Client: How does this 84-residue minibinder sit on its target, a Streptomyces glyoxalase?

Target: MTILKTYARLWSDDLDRALPLLEELTGEQPHLRMAFEEVALAAIGDFLVIAGPAEERARYGHGSATVVVDDLDALLTTLAYAGAVITTPATPGPTGRFLYARHADGTEIEYVEWTPELVRRIIRP

Starting design: SSEEKVKDTLKRVKKIFMKNFGASDDDADELTKLMKEYREDQSEKNEKKMEKQAEKIAKKIDPSQVDMFFILFLNNVFWVLQVN

The predicted pose of the binder on its target:
């Protein structure tokens, strides 16, 4: 099991307001930008910006990061052995399977296994 | 229930195609209907019907988005198939 990418989560009212600073700081453009549910998402550098009305983006407020892994099942085994609590079970979603886990220290992380096509496009272009 | 979860997922998938690619309501409705049919019967016939509708949509969207469209199409088929 390998961590392919780690995103620090950021929250905003509006992607177009949040992105200019991040573009300047990272020297990059977003490598993934999409609307999902009532929020807009942008991945840029090592940041994942979750933007939208405060009530809608608050649904993601418990997770401090999004971590892309190459093997979610192997991760589950490691998390279970370490005594982490699975707060959202492995669930299919638009970019691949994901779960949320709360570590023993209280930190909650989204772990996602992207599909091979998305890994190739973004991680190994 | 599983049926309610599938219905909700198809609604969310429709929204993804409309919001991200500008798919028309009718085209996105037809695509998600065909995804549901493929979930119920994963025959080659139903797979080809679903793929044909995806190709119809891809011809109408911004050419620069076509690669991402097909990635999300395949991901969303997988999503719909795995809902329980």
């Amino acid at each position: 099991m390998t961590i392919l990418k780690t995103y620090a989560r950021l929250w905003s009212d509006d992607l177009d307001r949040a992105l200019p600073l991040l573009e300047e700081l990272t020297g990059e453009q977003p490598h993934l930008r999409m609307a999902f549910e009532e929020v807009a998402l942008a991945a840029i550098g090592d940041f994942l910006v979750i933007a939208g009305p405060a009530e809608e983006r608050a649904r993601y407020g418990h997770g401090s990061a999004t971590v892309v892994v190459d093997d979610l099942d192997a991760l589950l085994t490691t998390l279970a052995y370490a005594g982490a609590v699975i707060t959202t079970p492995a669930t299919p979603g638009p970019t691949g399977r994901f779960l949320y886990a709360r570590h023993a220290d209280g930190t909650e992380i989204e772990y996602v296994e992207w599909t091979p096509e998305l890994v190739r496009r973004i991680i190994r272009p | 229930s599983s049926e309610e979860k599938v219905k909700d997922t198809l609604k969310r998938v429709k929204k993804i195609f409309m919001k991200n690619f500008g798919a028309s309501d009718d085209d996105a409705d037809e695509l998600t209907k065909l995804m549901k049919e493929y979930r119920e019967d994963q025959s080659e016939k139903n797979e080809k019907k679903m793929e044909k509708q995806a190709e119809k949509i891809a011809k109408k969207i911004d050419p620069s988005q076509v690669d991402m469209f097909f990635i999300l199409f395949l991901n969303n088929v997988f999503w719909v198939l795995q809902v329980n």

Consultant: The binder's first helix lies against target residues Met34 to Glu38, a strand running into an acidic loop. Its fourth helix meets the target's Pro92 to Pro94 stretch, Thr115 and a helix bearing Glu117 and Arg121. All structures and outcomes here are computed, not measured.

Client: What does K15E do in the first helix?

Consultant: Predicted affinity decreases. Binder Lys15 forms a salt bridge with target Glu38, so glutamate probably turns attraction into repulsion, though the variant's placement is uncertain.

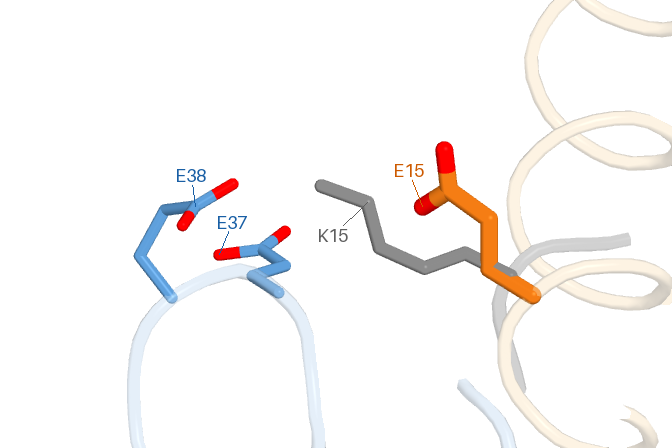
K15E near target Glu37 and Glu38, with the old side chain gray, the new orange and target residues blue. Here and below, any dashes link polar atoms that lie close in one sampled model; the text counts only contacts that most of the models share.

Client: And N75V, in the fourth helix?

Consultant: It is predicted to bind more weakly. Binder Asn75 hydrogen-bonds to the target's Thr115 and Pro94 backbone. Valine's side chain cannot do that, but without a reliable pose, its branched shape is just as plausible a cause.

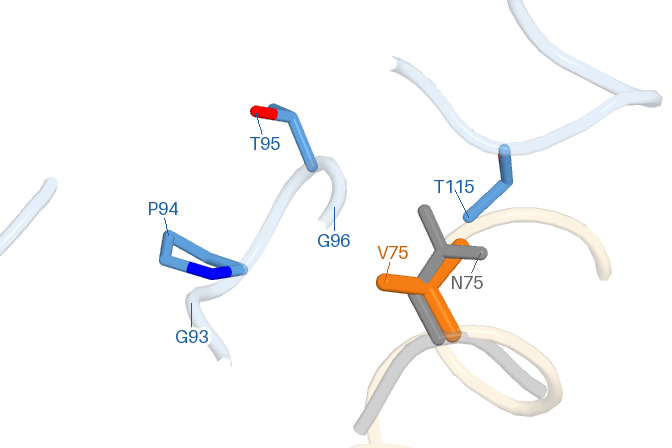
N75V beside target Pro94, Thr95 and Thr115.

Client: What about R12A with N75D?

Consultant: Predicted affinity decreases, and no clear binding arrangement emerges. Alanine cannot keep binder Arg12's salt bridge to target Glu37, while aspartate cannot donate a hydrogen bond to the target's Pro94 backbone. Either change could be responsible.

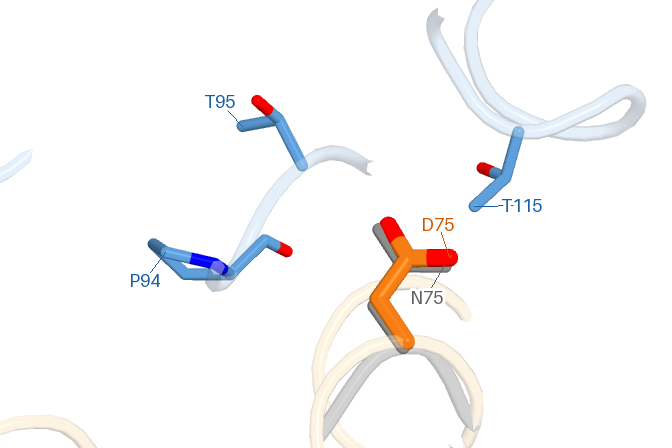
N75D overlaid on the earlier pose, near target Pro94, Thr95 and Thr115.

Client: How about M68H with W79I?

Consultant: Weaker binding is predicted. In the fourth helix, binder Met68 rests against target Leu32 and Arg121, while binder Trp79 covers target Pro92 to Pro94 and hydrogen-bonds to the Pro92 backbone. The new contacts are uncertain, but histidine is more polar than methionine, and isoleucine lacks tryptophan's broad ring and donor group.

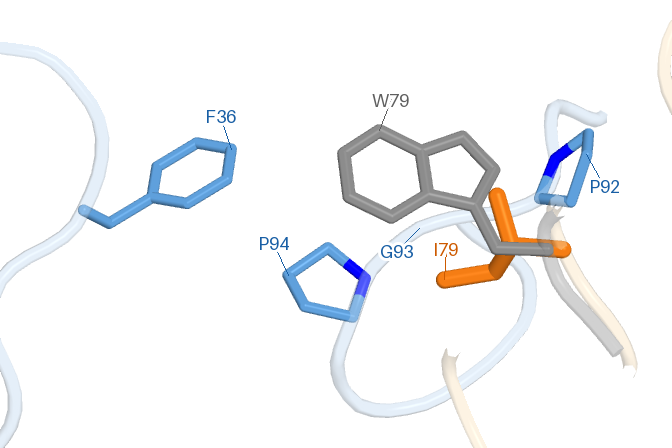
W79I superimposed on the earlier pose, by target Phe36 and Pro92 to Pro94.

Client: What happens with R12K and I16F?

Consultant: Predicted affinity increases greatly, making this the best design so far. Binder Lys12 preserves the salt bridge to target Glu37. Where isoleucine touched target Phe36 and Pro94, phenylalanine touches Met34 and Pro94, and binder Leu72 also reaches Met34. The larger ring may fill this nonpolar patch better, although neither change is tested alone.

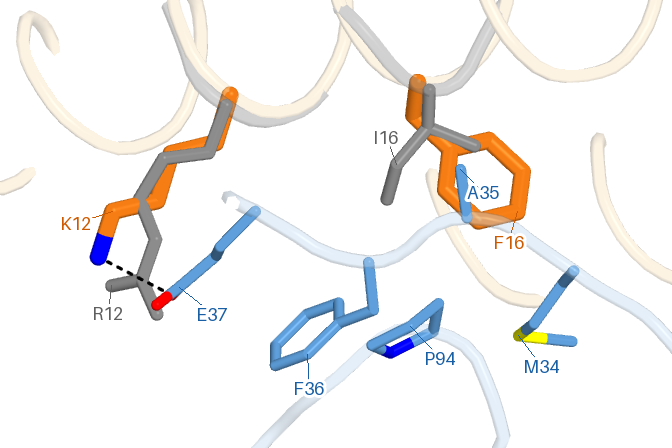
R12K and I16F with target Met34, Phe36, Glu37 and Pro94.

Client: Building on that, what about K12E with D67E?

Consultant: This variant is predicted to bind far more weakly, with no dependable placement. Glutamate replaces the lysine paired with target Glu37, probably bringing repulsion. Binder Asp67 only grazes target Arg121, but lengthening it may also contribute.

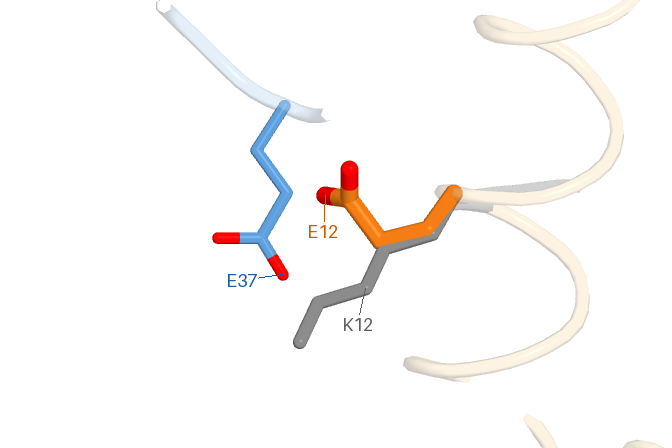
K12E overlaid on the earlier pose, beside target Glu37.

Client: And N75M with Q82I?

Consultant: Predicted affinity decreases sharply. Methionine gives up binder Asn75's hydrogen bonds and needs more room, while isoleucine replaces the glutamine lying against target Pro92. Crowding is possible, but the pose is too uncertain to tell.

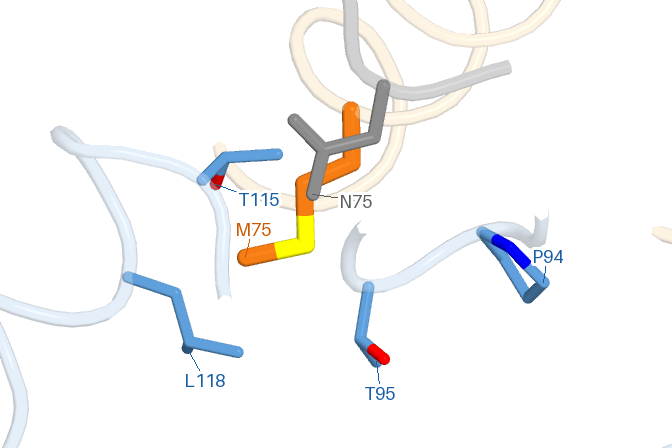
N75M among target Pro94, Thr95, Thr115 and Leu118.

Client: What about N75S and Q82D at those same positions?

Consultant: The pair is predicted to bind more tightly, and both changes carry forward. Serine keeps the hydrogen bond to target Thr115, loses the one to Pro94 and gains contact with Thr95. Aspartate still touches target Pro92. Binder Leu74 now meets target Glu117, while binder Leu72 leaves target Met34. A smaller residue may suit position 75, though the credit cannot be divided.

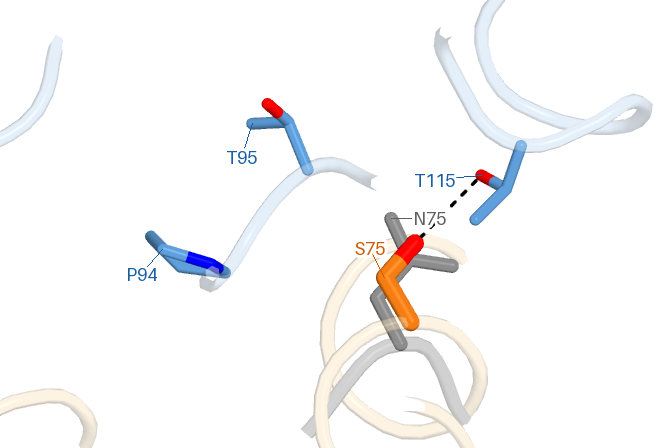
N75S beside target Pro94, Thr95 and Thr115.

Client: What does L74K do?

Consultant: Predicted affinity is essentially unchanged, so leucine stays. Both side chains lie against target Glu117, and lysine forms no salt bridge despite its complementary charge.

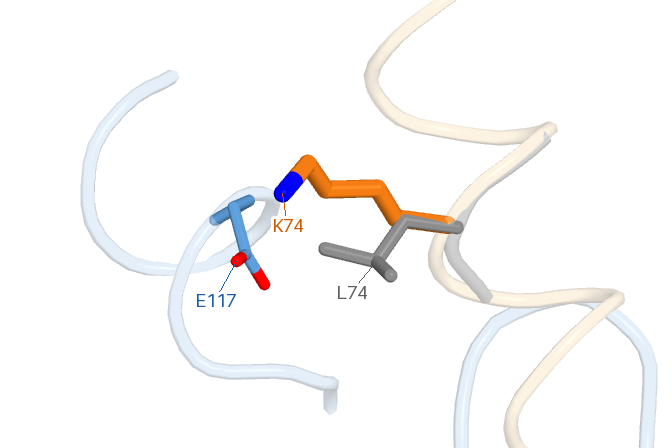
L74K next to target Glu117.

Client: And S75A?

Consultant: Predicted affinity increases, and this becomes the best design so far. Alanine keeps the contact with target Thr95 but drops the hydrogen bond to Thr115, and binder Leu72 regains target Met34. A close fit against this target loop seems to matter more than hydrogen bonding.

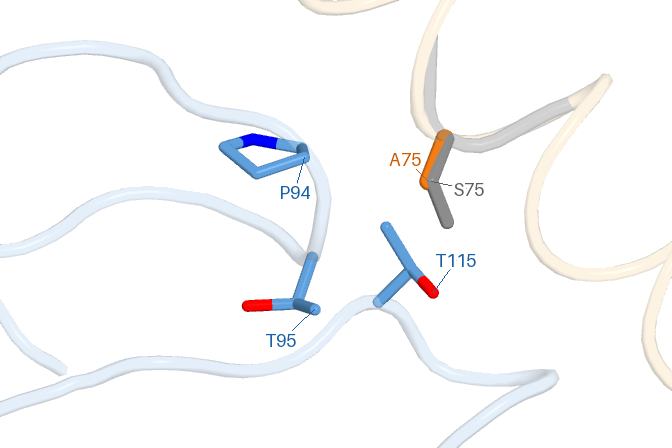
S75A with target Pro94, Thr95 and Thr115.

Client: How does N20V with F78S fare?

Consultant: Much weaker binding is predicted, and the arrangement is unresolved. Binder Asn20 touches target Met34 and Ala35 and hydrogen-bonds to the latter's backbone, which valine's side chain cannot do. Binder Phe78 only brushes target Thr115, but losing its ring could affect the binder's own packing.

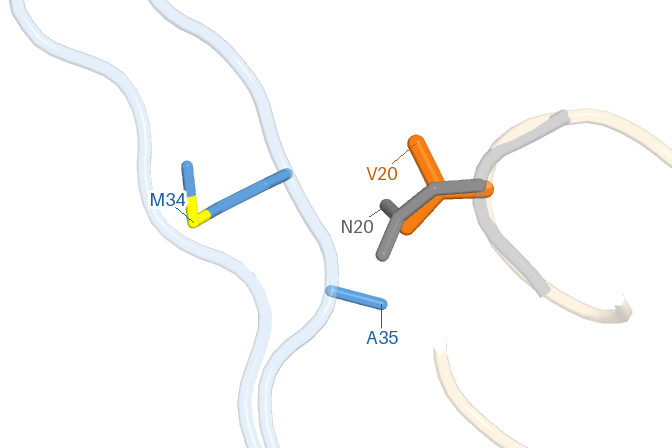
N20V superimposed on the earlier pose, by target Met34 and Ala35.

Client: What about I71G with N76H?

Consultant: There is a large decrease in predicted affinity. Binder Ile71 nestles against target Glu117, Leu118 and Arg121, which glycine scarcely reaches; glycine may also loosen the fourth helix. Histidine contacts target Pro94 more fully than asparagine did, and binder Asp67 and Leu72 gain contacts with the target helix. However, binder Phe16 loses target Pro94, and binder Met68 loses target Leu118 and Arg121.

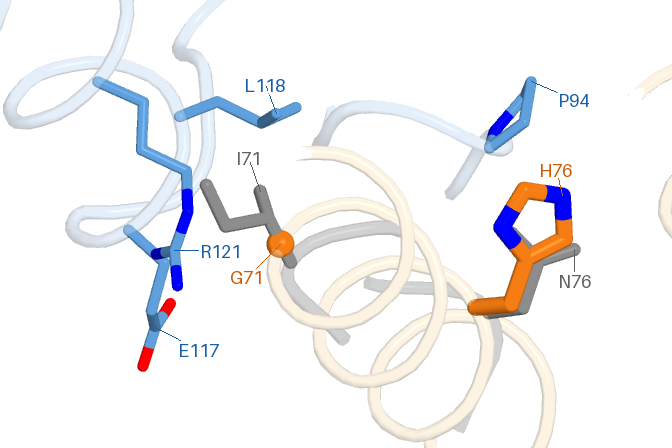
I71G and N76H with target Pro94, Glu117, Leu118 and Arg121.

Client: And A75V?

Consultant: It is predicted to bind much more weakly and cannot be placed reliably. Alanine fits against target Thr95, where valine's extra methyl groups probably lack room. No side-chain hydrogen bond is lost here, which suggests that shape also hurts N75V.

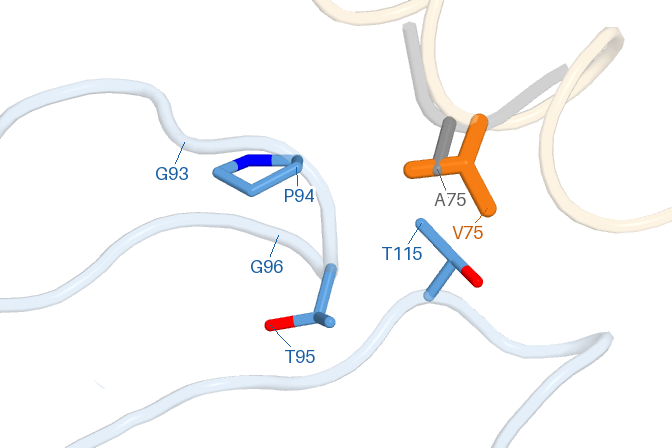
A75V beside target Gly93 to Gly96 and Thr115.

Client: What does N20I do?

Consultant: Predicted affinity decreases steeply, leaving no trustworthy pose. Isoleucine might seem suited to target Met34, but it cannot replace asparagine's hydrogen bond to the target's Ala35 backbone. This single change suggests that the strand needs a polar partner, tolerates branching near the binder's backbone poorly, or both.

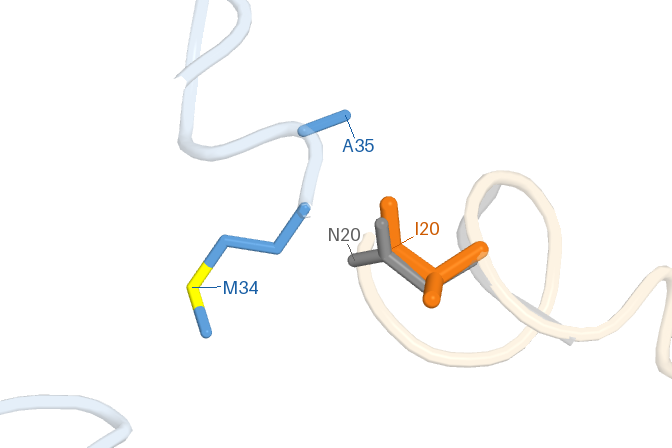
N20I overlaid on the earlier pose, near target Met34 and Ala35.

Client: How about I71D?

Consultant: The variant is predicted to bind more weakly. Aspartate keeps contact with target Glu117 and forms a salt bridge with Arg121, but loses Leu118. Binder Leu72 picks up that leucine, and binder Asp67 gains a backbone hydrogen bond to target Arg121. These gains apparently do not repay the loss of isoleucine's nonpolar packing.

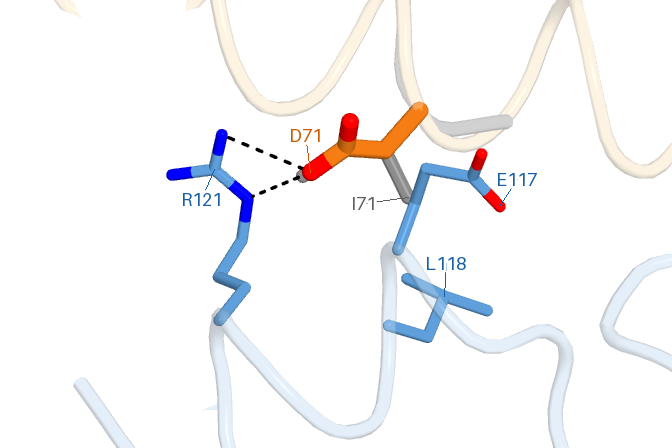
I71D among target Glu117, Leu118 and Arg121.

Client: And K12E with F16R?

Consultant: Predicted affinity decreases greatly, and the new contacts are unclear. Glutamate would face target Glu37 with a like charge, while arginine would bring charge to phenylalanine's nonpolar site on target Met34 and Pro94. Both may hurt.

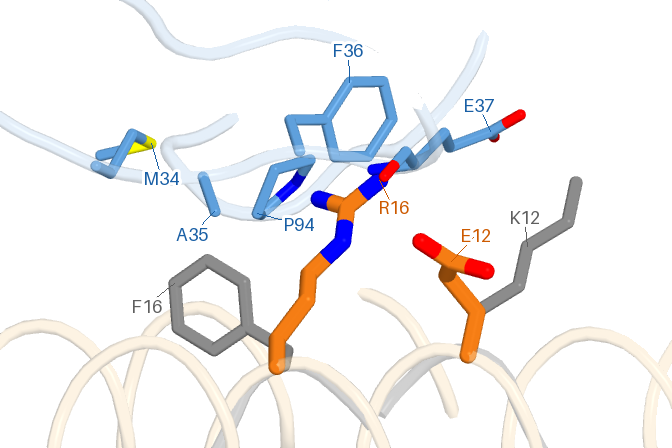
K12E and F16R superimposed on the earlier pose, with target Met34, Glu37 and Pro94.

Client: What about K12F with M68Y?

Consultant: Far weaker binding is predicted, without a settled pose. Phenylalanine cannot keep the salt bridge to target Glu37, and rigid tyrosine may fit less well than flexible methionine among target Leu32, Leu118 and Arg121. Their effects cannot be separated.

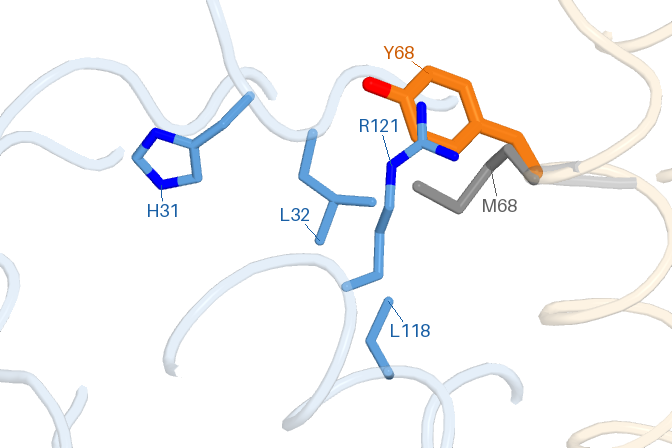
M68Y overlaid on the earlier pose, near target His31, Leu32, Leu118 and Arg121.

Client: Which design is best overall?

Consultant: The one carrying R12K, I16F, N75A and Q82D. It is predicted to bind far more tightly than the start, with a confidently modelled interface.

Final design: SSEEKVKDTLKKVKKFFMKNFGASDDDADELTKLMKEYREDQSEKNEKKMEKQAEKIAKKIDPSQVDMFFILFLANVFWVLDVN

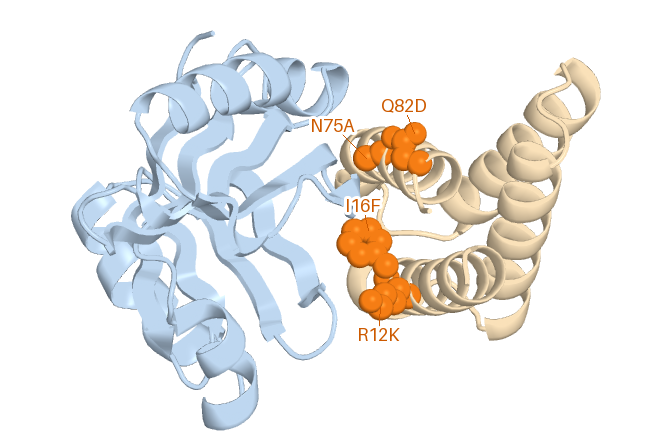
The final complex, with the target pale blue, the binder pale orange and side chains differing from the start as orange spheres.

Client: So what does this target want from a binder?

Consultant: On the binder's first helix, the predictions favor a positive residue at 12 facing target Glu37, phenylalanine at 16 against target Met34 and Pro94, and asparagine at 20 bonding to the target's Ala35 backbone. Binder Lys19 also bonds to the target backbone, though no variant tests it.

On the fourth helix, they favor a very small residue at 75, preferably alanine, and nonpolar bulk at 71 against the target helix. They also support keeping binder Met68 and Trp79, although those are only changed in pairs. Position 74 accepts leucine or lysine, and 82 accepts glutamine or aspartate.

The predictions disfavor acidic residues at binder positions 12 and 15, valine or isoleucine at 20, valine or bulkier residues at 75, and trading the packing at 71 for a salt bridge.